# Designing a nanobody against a Prevotella CdiA toxin-domain protein

The target is a tRNA nuclease CdiA C-terminal domain-containing protein from Prevotella, possibly just one domain of it.

Target sequence: MYLDSEKSDKFKASTPDGKIEKFAMDVKTIGKTGKYIIKSTLEKASRQGARTVVLMQGTKKMTRQYVERQISLFQQKSPKRARDKMEYVIVVGASGNVHRHKLK

Starting nanobody, numbered sequentially rather than by an antibody scheme: QVQLQESGGGLVQAGGSLRLSCTVSGRTEGIFTMGWFRQAAGKGREFVAAMLVEFGVTYHTDSVKGRFTISKDSAKNTMYLQMNSLKPEDTAVYYCAHSSSFGNLVNEGRYGNWGQGTQVTVSS

Structure prediction before any mutation:
């Protein structure tokens, strides 16, 4: 079973008043599990304007519990500007399981 | 209700290519997952590929790696399966499927809407 992405590009969205707000989705494969790997990934994606991040499982050590702890760290300890923008984290397991974490 | 229509099947020699299309109509609000499954004569239906449509994230079964590519054209509400380097073992009826929820992408039971299927026959 192979996990892949049709593209890794970000999308732009327009607002009702005609302005184009930079709306981004970022897709990252997580190949290792460290104390702050996912938290740092979310912070970087937020700085780049992402409101949704898709995390593709690249190691069996990336368990649901590990991901939940990392999201909790992001919500508790990351800069307010980063936390306030992130809406969803979507986890795609190597076996095909998909789980959505709503942050906002 | 979502309706799905496959097209693009046919007879092709081994090594050849086909592109299958799945056009989506009806109430498509909240479409998150589209998939391709196939069923060879006398066998169960098996997973081929799927896409988290909004996010462009794709899955493929190992037997089609590097040969099949799932893609979409959102303006036409159409999903594609580009099949290259076809083998006789790829001979099957190919179905597109839709699910409005997440879960396990390879589990046919999670897909609530199915097309009628299109035959692909690969001759040696």
């Amino acid at each position: 079973m192979y996990l892949d992405s049709e593209k890794s590009d970000k999308f732009k969205a327009s607002t009702p008043d005609g302005k184009i707000e930079k709306f981004a989705m970022d897709v990252k494969t997580i190949g290792k599990t460290g104390k702050y790997i996912i938290k740092s990934t979310l912070e970087k994606a937020s700085r780049q304007g992402a409101r949704t991040v898709v995390l593709m499982q690249g190691t069996k050590k990336m368990t649901r519990q590990y991901v939940e702890r990392q999201i909790s760290l992001f919500q508790q300890k990351s800069p307010k500007r980063a936390r306030d923008k992130m809406e969803y984290v979507i986890v795609v397991g190597a076996s095909g399981n998909v789980h959505r974490h709503k942050l906002k | 209700q979502v309706q799905l229509q496959e097209s693009g099947g046919g007879l092709v020699q081994a090594g050849g290519s086909l592109r299958l299309s799945c056009t989506v109509s009806g109430r498509t609000e909240g479409i998150f997952t589209m998939g391709w499954f196939r069923q060879a004569a006398g066998k169960g239906r098996e997973f081929v590929a799927a896409m988290l449509v909004e996010f462009g994230v794709t899955y493929h079964t190992d037997s089609v790696k590097g040969r099949f590519t799932i893609s979409k054209d959102s303006a036409k509400n159409t999903m594609y399966l580009q099949m290259n380097s076809l083998k006789p073992e790829d001979t099957a009826v190919y179905y597109c499927a839709h699910s409005s929820s997440f879960g396990n992408l390879v589990n046919e039971g999670r897909y609530g809407n199915w097309g009628q299927g299109t035959q692909v026959t690969v001759s040696s």

All structures and effects on binding described here are computed predictions, not measurements.

## S100T

The first design makes the change S100T in the binder's CDR3, and predicted binding is essentially unchanged. Neither serine nor threonine keeps a steady contact with the target, so although the pose shifts, the added methyl group has no evident partner. The starting nanobody remains the running best.

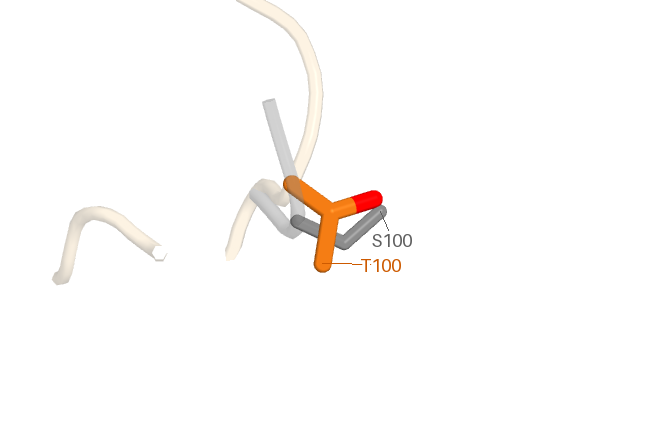
S100T, with the old binder laid onto the new pose, the old side chain gray and the new one orange; target residues, blue in close-ups, are too distant to appear. The close-ups each come from a single predicted structure, whose polar contacts are dashed; a bond that most other predictions lack is treated as absent in the text.

## L52Y

With L52Y in CDR2, predicted affinity decreases sharply. The leucine rests against V98, on a strand of the target, whereas the tyrosine design cannot be placed with confidence. A rigid ring tipped with a hydroxyl may be too large or too polar for this spot.

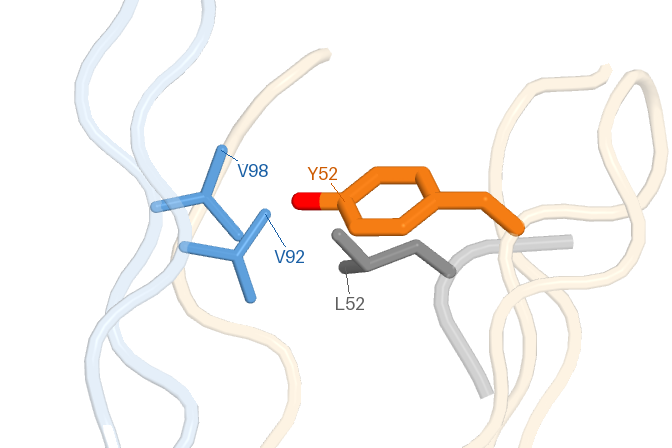
L52Y beside target V92 and V98.

## L105V

The CDR3 change L105V is predicted to be harmless, though it brings no gain. Binder L105 makes a backbone hydrogen bond with target G96 and packs against G96 and V98. The shorter valine keeps the G96 contacts but no longer reaches V98, and binder Y59 loses its hydrogen bond to the G96 backbone. These losses appear tolerable, but the running best keeps leucine.

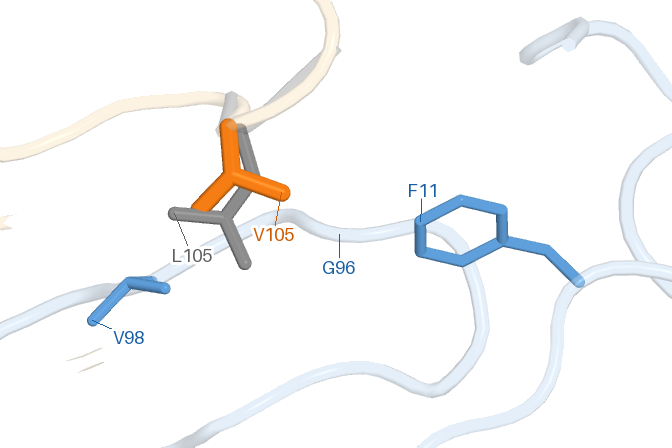
L105V with target F11, G96 and V98, the old binder laid onto the new pose.

## G56N

G56N, in CDR2, leaves predicted binding about where it was. The glycine forms a backbone hydrogen bond with target E6. With asparagine the pose shifts, that bond disappears, and the residue only grazes target D9. The E6 bond therefore seems dispensable, and the change is not kept.

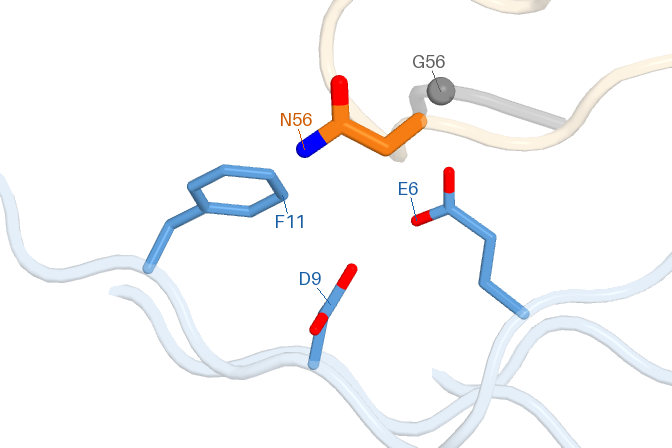
G56N near target E6, D9 and F11.

## G56E/N104T

The design G56E/N104T underperforms the running best in silico. No reliable pose emerges, so only the old contacts offer clues. Binder G56 bonds to the backbone of target E6, where a glutamate could bring like charges together. Binder N104, in CDR3, lies against target G96 and N97 and hydrogen-bonds to N97, which a shorter, branched threonine might not reach. Either change could be responsible.

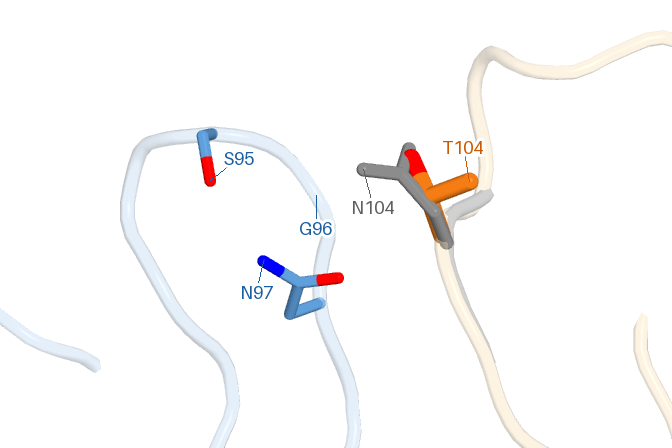
N104T with target S95, G96 and N97, the variant laid onto the earlier design's pose.

## L105T

L105T is predicted to be very harmful. The leucine's contacts with target G96 and V98 give way to an uncertain pose. The earlier valine design is a useful comparison, because threonine has nearly the same shape but carries a hydroxyl in place of one methyl group. Since valine is tolerated, the likely problem is polarity: partly burying a hydroxyl costs energy unless it finds a hydrogen-bond partner.

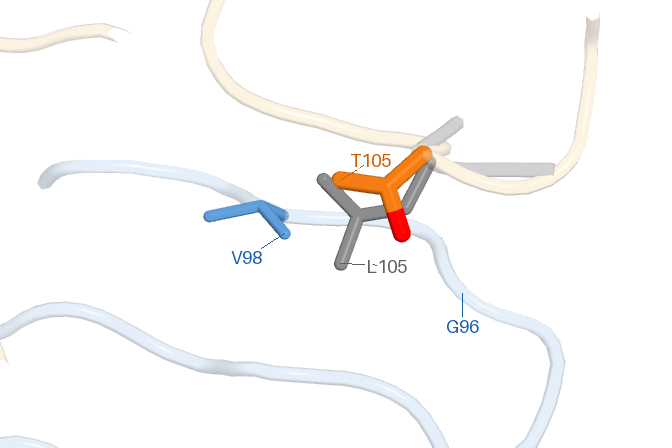
L105T with target G96 and V98, the variant laid onto the earlier design's pose.

## F32N

Predicted affinity hardly moves with F32N in CDR1. Neither side chain touches the target consistently in this pose, which may be why such a large chemical difference matters so little. Binder Y59 again loses its hydrogen bond to target G96 without an apparent penalty. Phenylalanine stays in the running best.

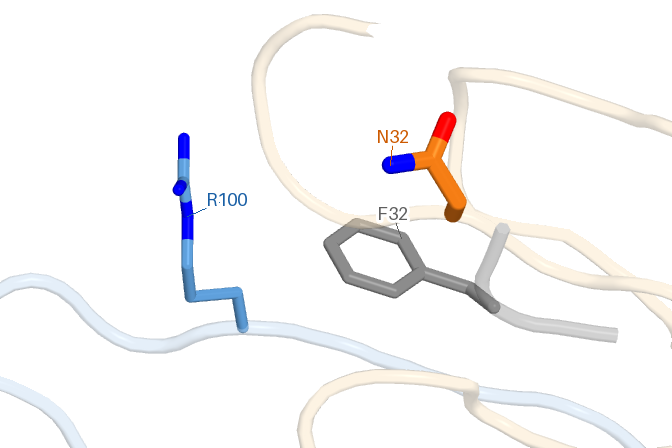
F32N near target R100.

## E54W/N104H

For E54W/N104H, predicted binding is reduced, and the model gives no dependable arrangement of the complex. Binder E54, in CDR2, only brushes target M25, and a bulky tryptophan may not fit in its place. Histidine at binder position 104 may fail to reproduce the asparagine's hydrogen bond to target N97. Both designs that replace N104 do worse, but each carries a second change, so the case for asparagine is only suggestive.

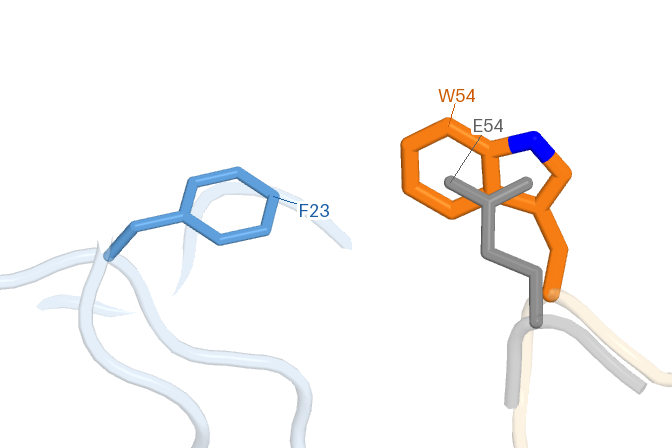
E54W near target F23, the variant laid onto the earlier design's pose.

## E54A/V106T

E54A/V106T outperforms the starting nanobody in silico and becomes the running best. Where the glutamate skimmed target M25, the alanine packs against target A13. In the binder's CDR3, V106 had rested on target M1, while T106 makes only a glancing contact with target S95.

The pose shifts as well. Binder L52 leaves target V98, and binder Y59 leaves target M1 and L3. In exchange, the framework residue V24 meets target F11, and G30 and I31 of CDR1 form backbone hydrogen bonds with target S14. The binder thus trades contacts at the target's N-terminus for the loop around F11 to S14. A small, uncharged residue at position 54 may let that loop come closer, but the two changes are not tested apart, so the credit belongs to the pair.

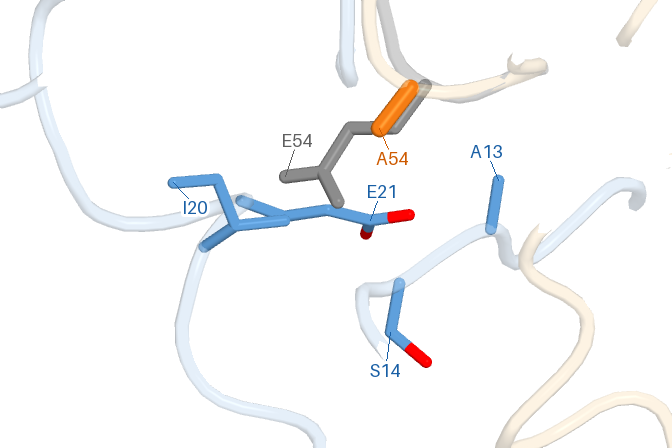
E54A with target A13, S14, I20 and E21, the old binder laid onto the new pose.

## G103D

Adding G103D to the new running best decreases predicted affinity. This CDR3 residue forms a backbone hydrogen bond with target V98, and the aspartate preserves it. The differences lie elsewhere: binder G30 and I31 lose their bonds to target S14, and binder V53 comes away from target A13, while binder G26 gains a bond to target K10 and binder F32 packs against target S14. One reading is that a side chain here fits poorly beside the target strand and forces the rest of the interface to adjust.

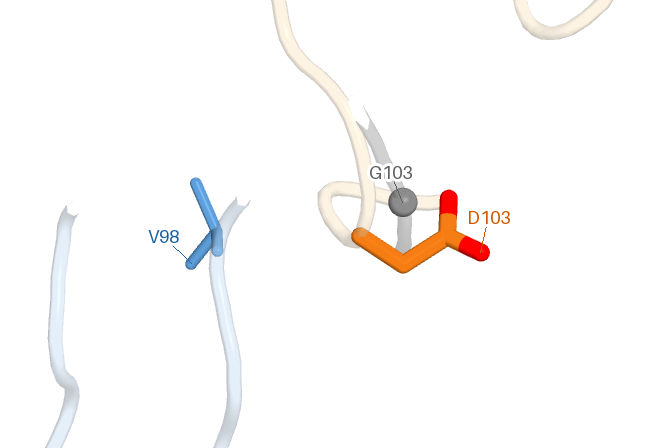
G103D beside target V98.

## A54E/V57I

The CDR2 pair A54E/V57I is predicted to be harmful. The restored glutamate gives up the alanine's contact with target A13 and finds no steady replacement. Binder V57 packs against target V27 and M56, whereas the larger isoleucine meets target V54 in a shifted pose. CDR1 also loses its bonds to target S14 and the contact between binder F32 and target P16. The result fits a preference for a small residue at binder position 54, although the isoleucine could equally be the cause.

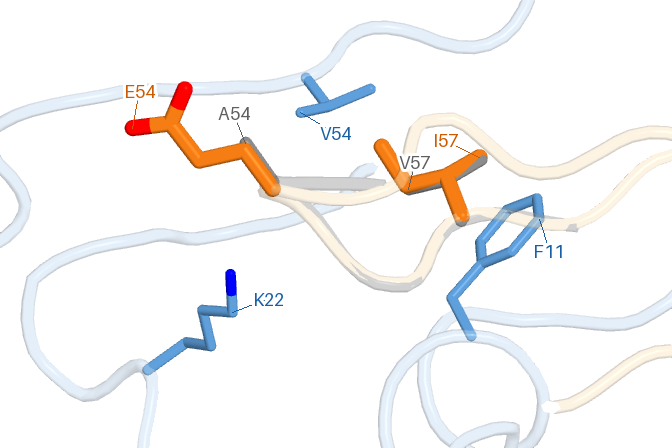
A54E/V57I with target F11, K22 and V54, the old binder laid onto the new pose.

## G103E

Predicted binding is greatly reduced by G103E. The glycine's backbone bond to target V98 cannot be traced in this design, whose pose is unresolved. Both acidic replacements do worse than glycine, the longer one more so. Crowding against the target strand would explain this, as would an unwelcome negative charge or a need for glycine's backbone flexibility.

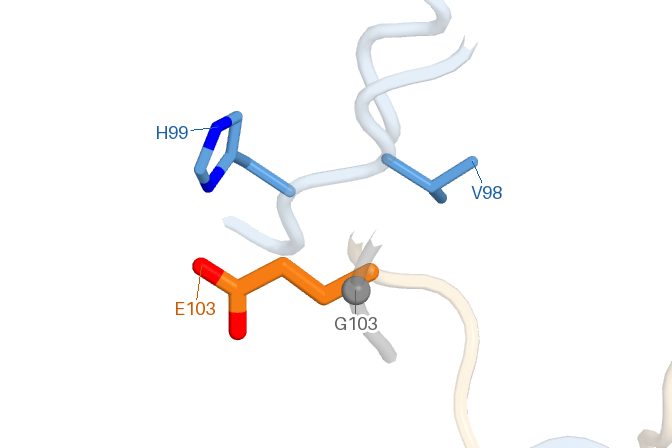
G103E with target V98 and H99, the variant laid onto the earlier design's pose.

## F55S

With F55S in CDR2, the design underperforms in silico. The phenylalanine covers a largely nonpolar patch formed by target M25, T52, V54 and I90. Serine makes only faint contact with target D9, M25 and V54. The pose moves, binder V53 and A54 both leave target A13, and binder I31 loses its bond to target S14. A small polar side chain probably cannot replace the hydrophobic surface that the ring buries.

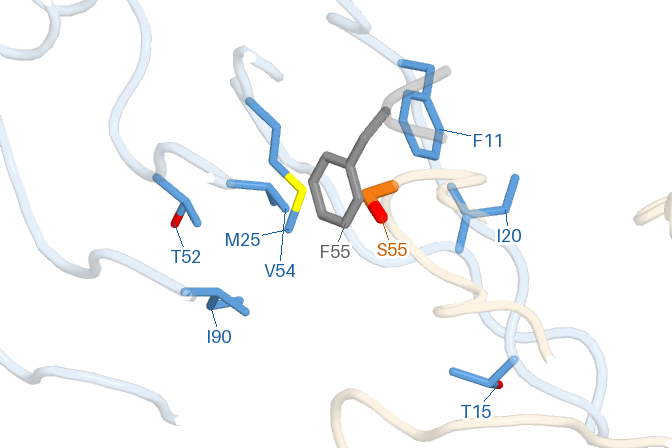
F55S among target F11, T15, I20, M25, T52, V54 and I90.

## T28D

T28D, in CDR1, is predicted to be helpful and joins E54A/V106T in the running best. The threonine sits at the fringe of target K10 and K12, while the aspartate packs against K10. A negative charge plausibly suits this lysine-rich loop, although no salt bridge is seen. Binder F55 also gains a contact with target T15.

The bonds from binder G30 and I31 to target S14 disappear, as does the contact between binder V53 and target A13. The same losses accompany G103D, with the opposite outcome, so they cannot by themselves explain that earlier decline.

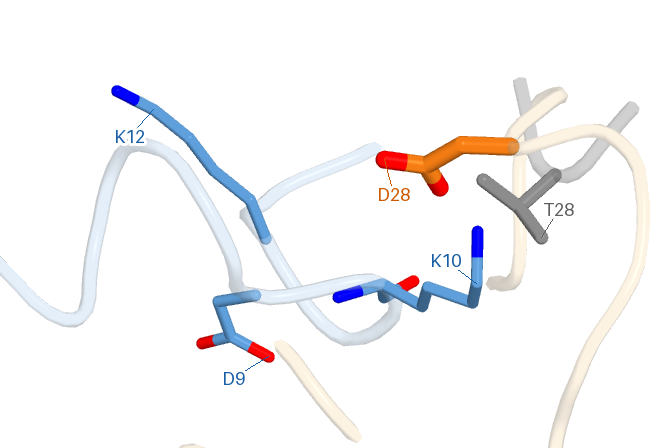
T28D near target D9, K10 and K12.

## F102Y

Predicted affinity increases again with F102Y in CDR3, and the change is carried forward. The phenylalanine packs against target P16, I90 and R100. Tyrosine keeps all of these and also reaches target D17, forming a hydrogen bond with it. Elsewhere, the binder's framework residue S74 comes into contact with target F11. The likely advantage is that the ring stays in place while its new hydroxyl finds a polar partner. Compare L52Y, where tyrosine replaces a smaller, differently shaped side chain in a nonpolar contact.

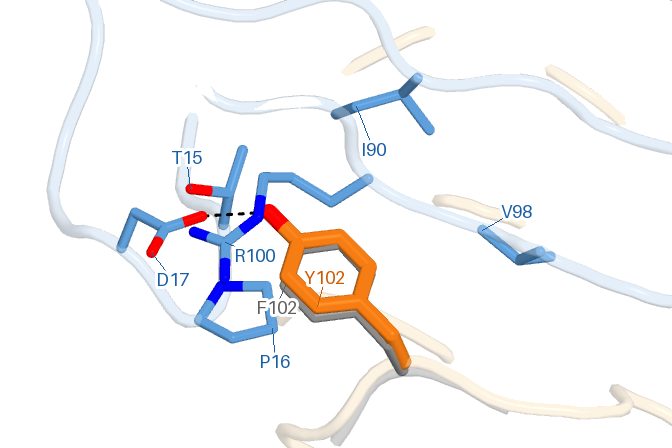
F102Y with target T15, P16, D17, I90, V98 and R100.

## S100D/G103F

S100D/G103F falls far below the running best in predicted binding, and its pose is uncertain. In the running best, binder S100 lightly touches target P16 and binder G103 bonds to the backbone of target V98. Phenylalanine is uncharged, so a shortage of room at position 103 could account for both this result and those of the acidic replacements. The aspartate at binder position 100 may also contribute.

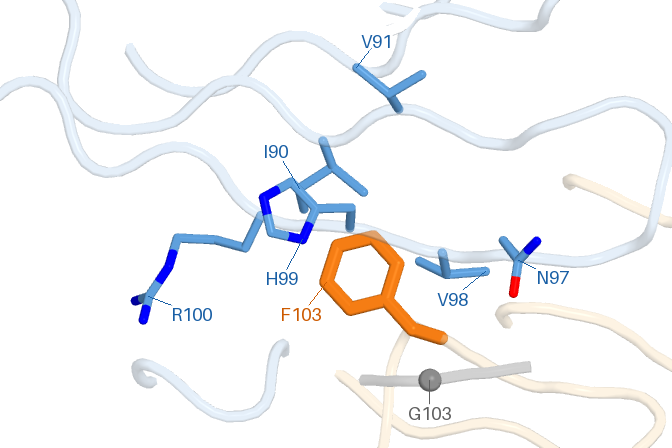
G103F with target I90, V91, N97, V98, H99 and R100, the variant laid onto the earlier design's pose.

## S100R/G103V

S100R/G103V is likewise predicted to be strongly harmful, with no trustworthy pose. Arginine puts a long, charged side chain where serine just reaches target P16, and branched valine restricts the backbone where glycine pairs with target V98. Their effects cannot be separated, but every replacement tried for binder G103 appears in a poorer design, which points toward the glycine.

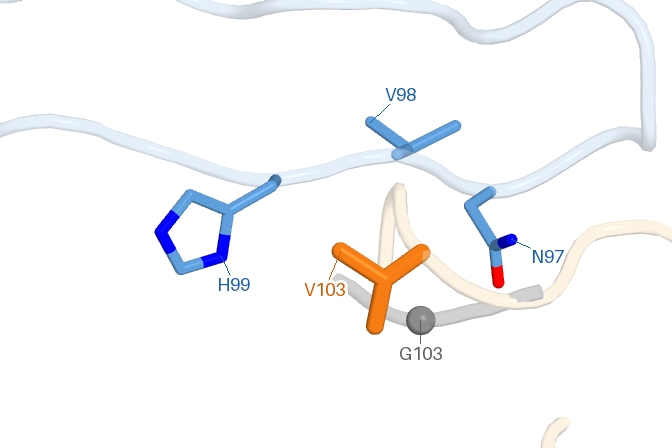
G103V with target N97, V98 and H99, the variant laid onto the earlier design's pose.

## T28D/E54A/F102Y/V106T

The best design overall carries T28D/E54A/F102Y/V106T. Its predicted binding is greatly improved over the start, and its interface is modelled with confidence.

Final nanobody: QVQLQESGGGLVQAGGSLRLSCTVSGRDEGIFTMGWFRQAAGKGREFVAAMLVAFGVTYHTDSVKGRFTISKDSAKNTMYLQMNSLKPEDTAVYYCAHSSSYGNLTNEGRYGNWGQGTQVTVSS

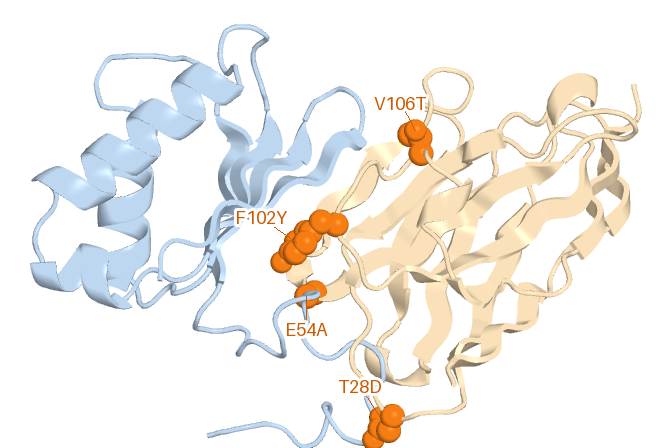
The final complex, with the target pale blue, the binder pale orange and the side chains that differ from the start as orange spheres.

## What this target wants from a binder

The predictions favor a CDR3 that lies along the target strand from G96 to R100, with backbone hydrogen bonds from binder G103 to target V98 and from binder L105 to target G96. Position 103 does best as glycine, and 105 as a nonpolar residue, leucine or valine. Binder N104, bonded to target S95 and N97, is probably worth keeping. At 102, tyrosine is preferred, combining ring packing with a hydrogen bond to target D17.

In CDR2, the predictions favor hydrophobic side chains of the right size. Binder F55 covers the patch around target M25, T52, V54 and I90, binder L52 meets target V98, and binder V57 meets target V27 and M56. Binder Y59 adds hydrogen bonds to the target backbone from A94 to G96.

The target loop from K10 to P16 supplies another surface, with F11 held by binder V24, I31, V53, K72 and S74. Binder F32, replaceable in the starting pose, now touches target T15, P16 and V98. Aspartate is favored at binder position 28, though it is not among the final model's main contacts. Alanine at binder 54, against target A13, is supported only together with T106.

The changes to avoid, according to the predictions, are tyrosine at binder position 52, a small polar residue at 55, threonine at 105, and acidic side chains, or probably any side chain, at 103.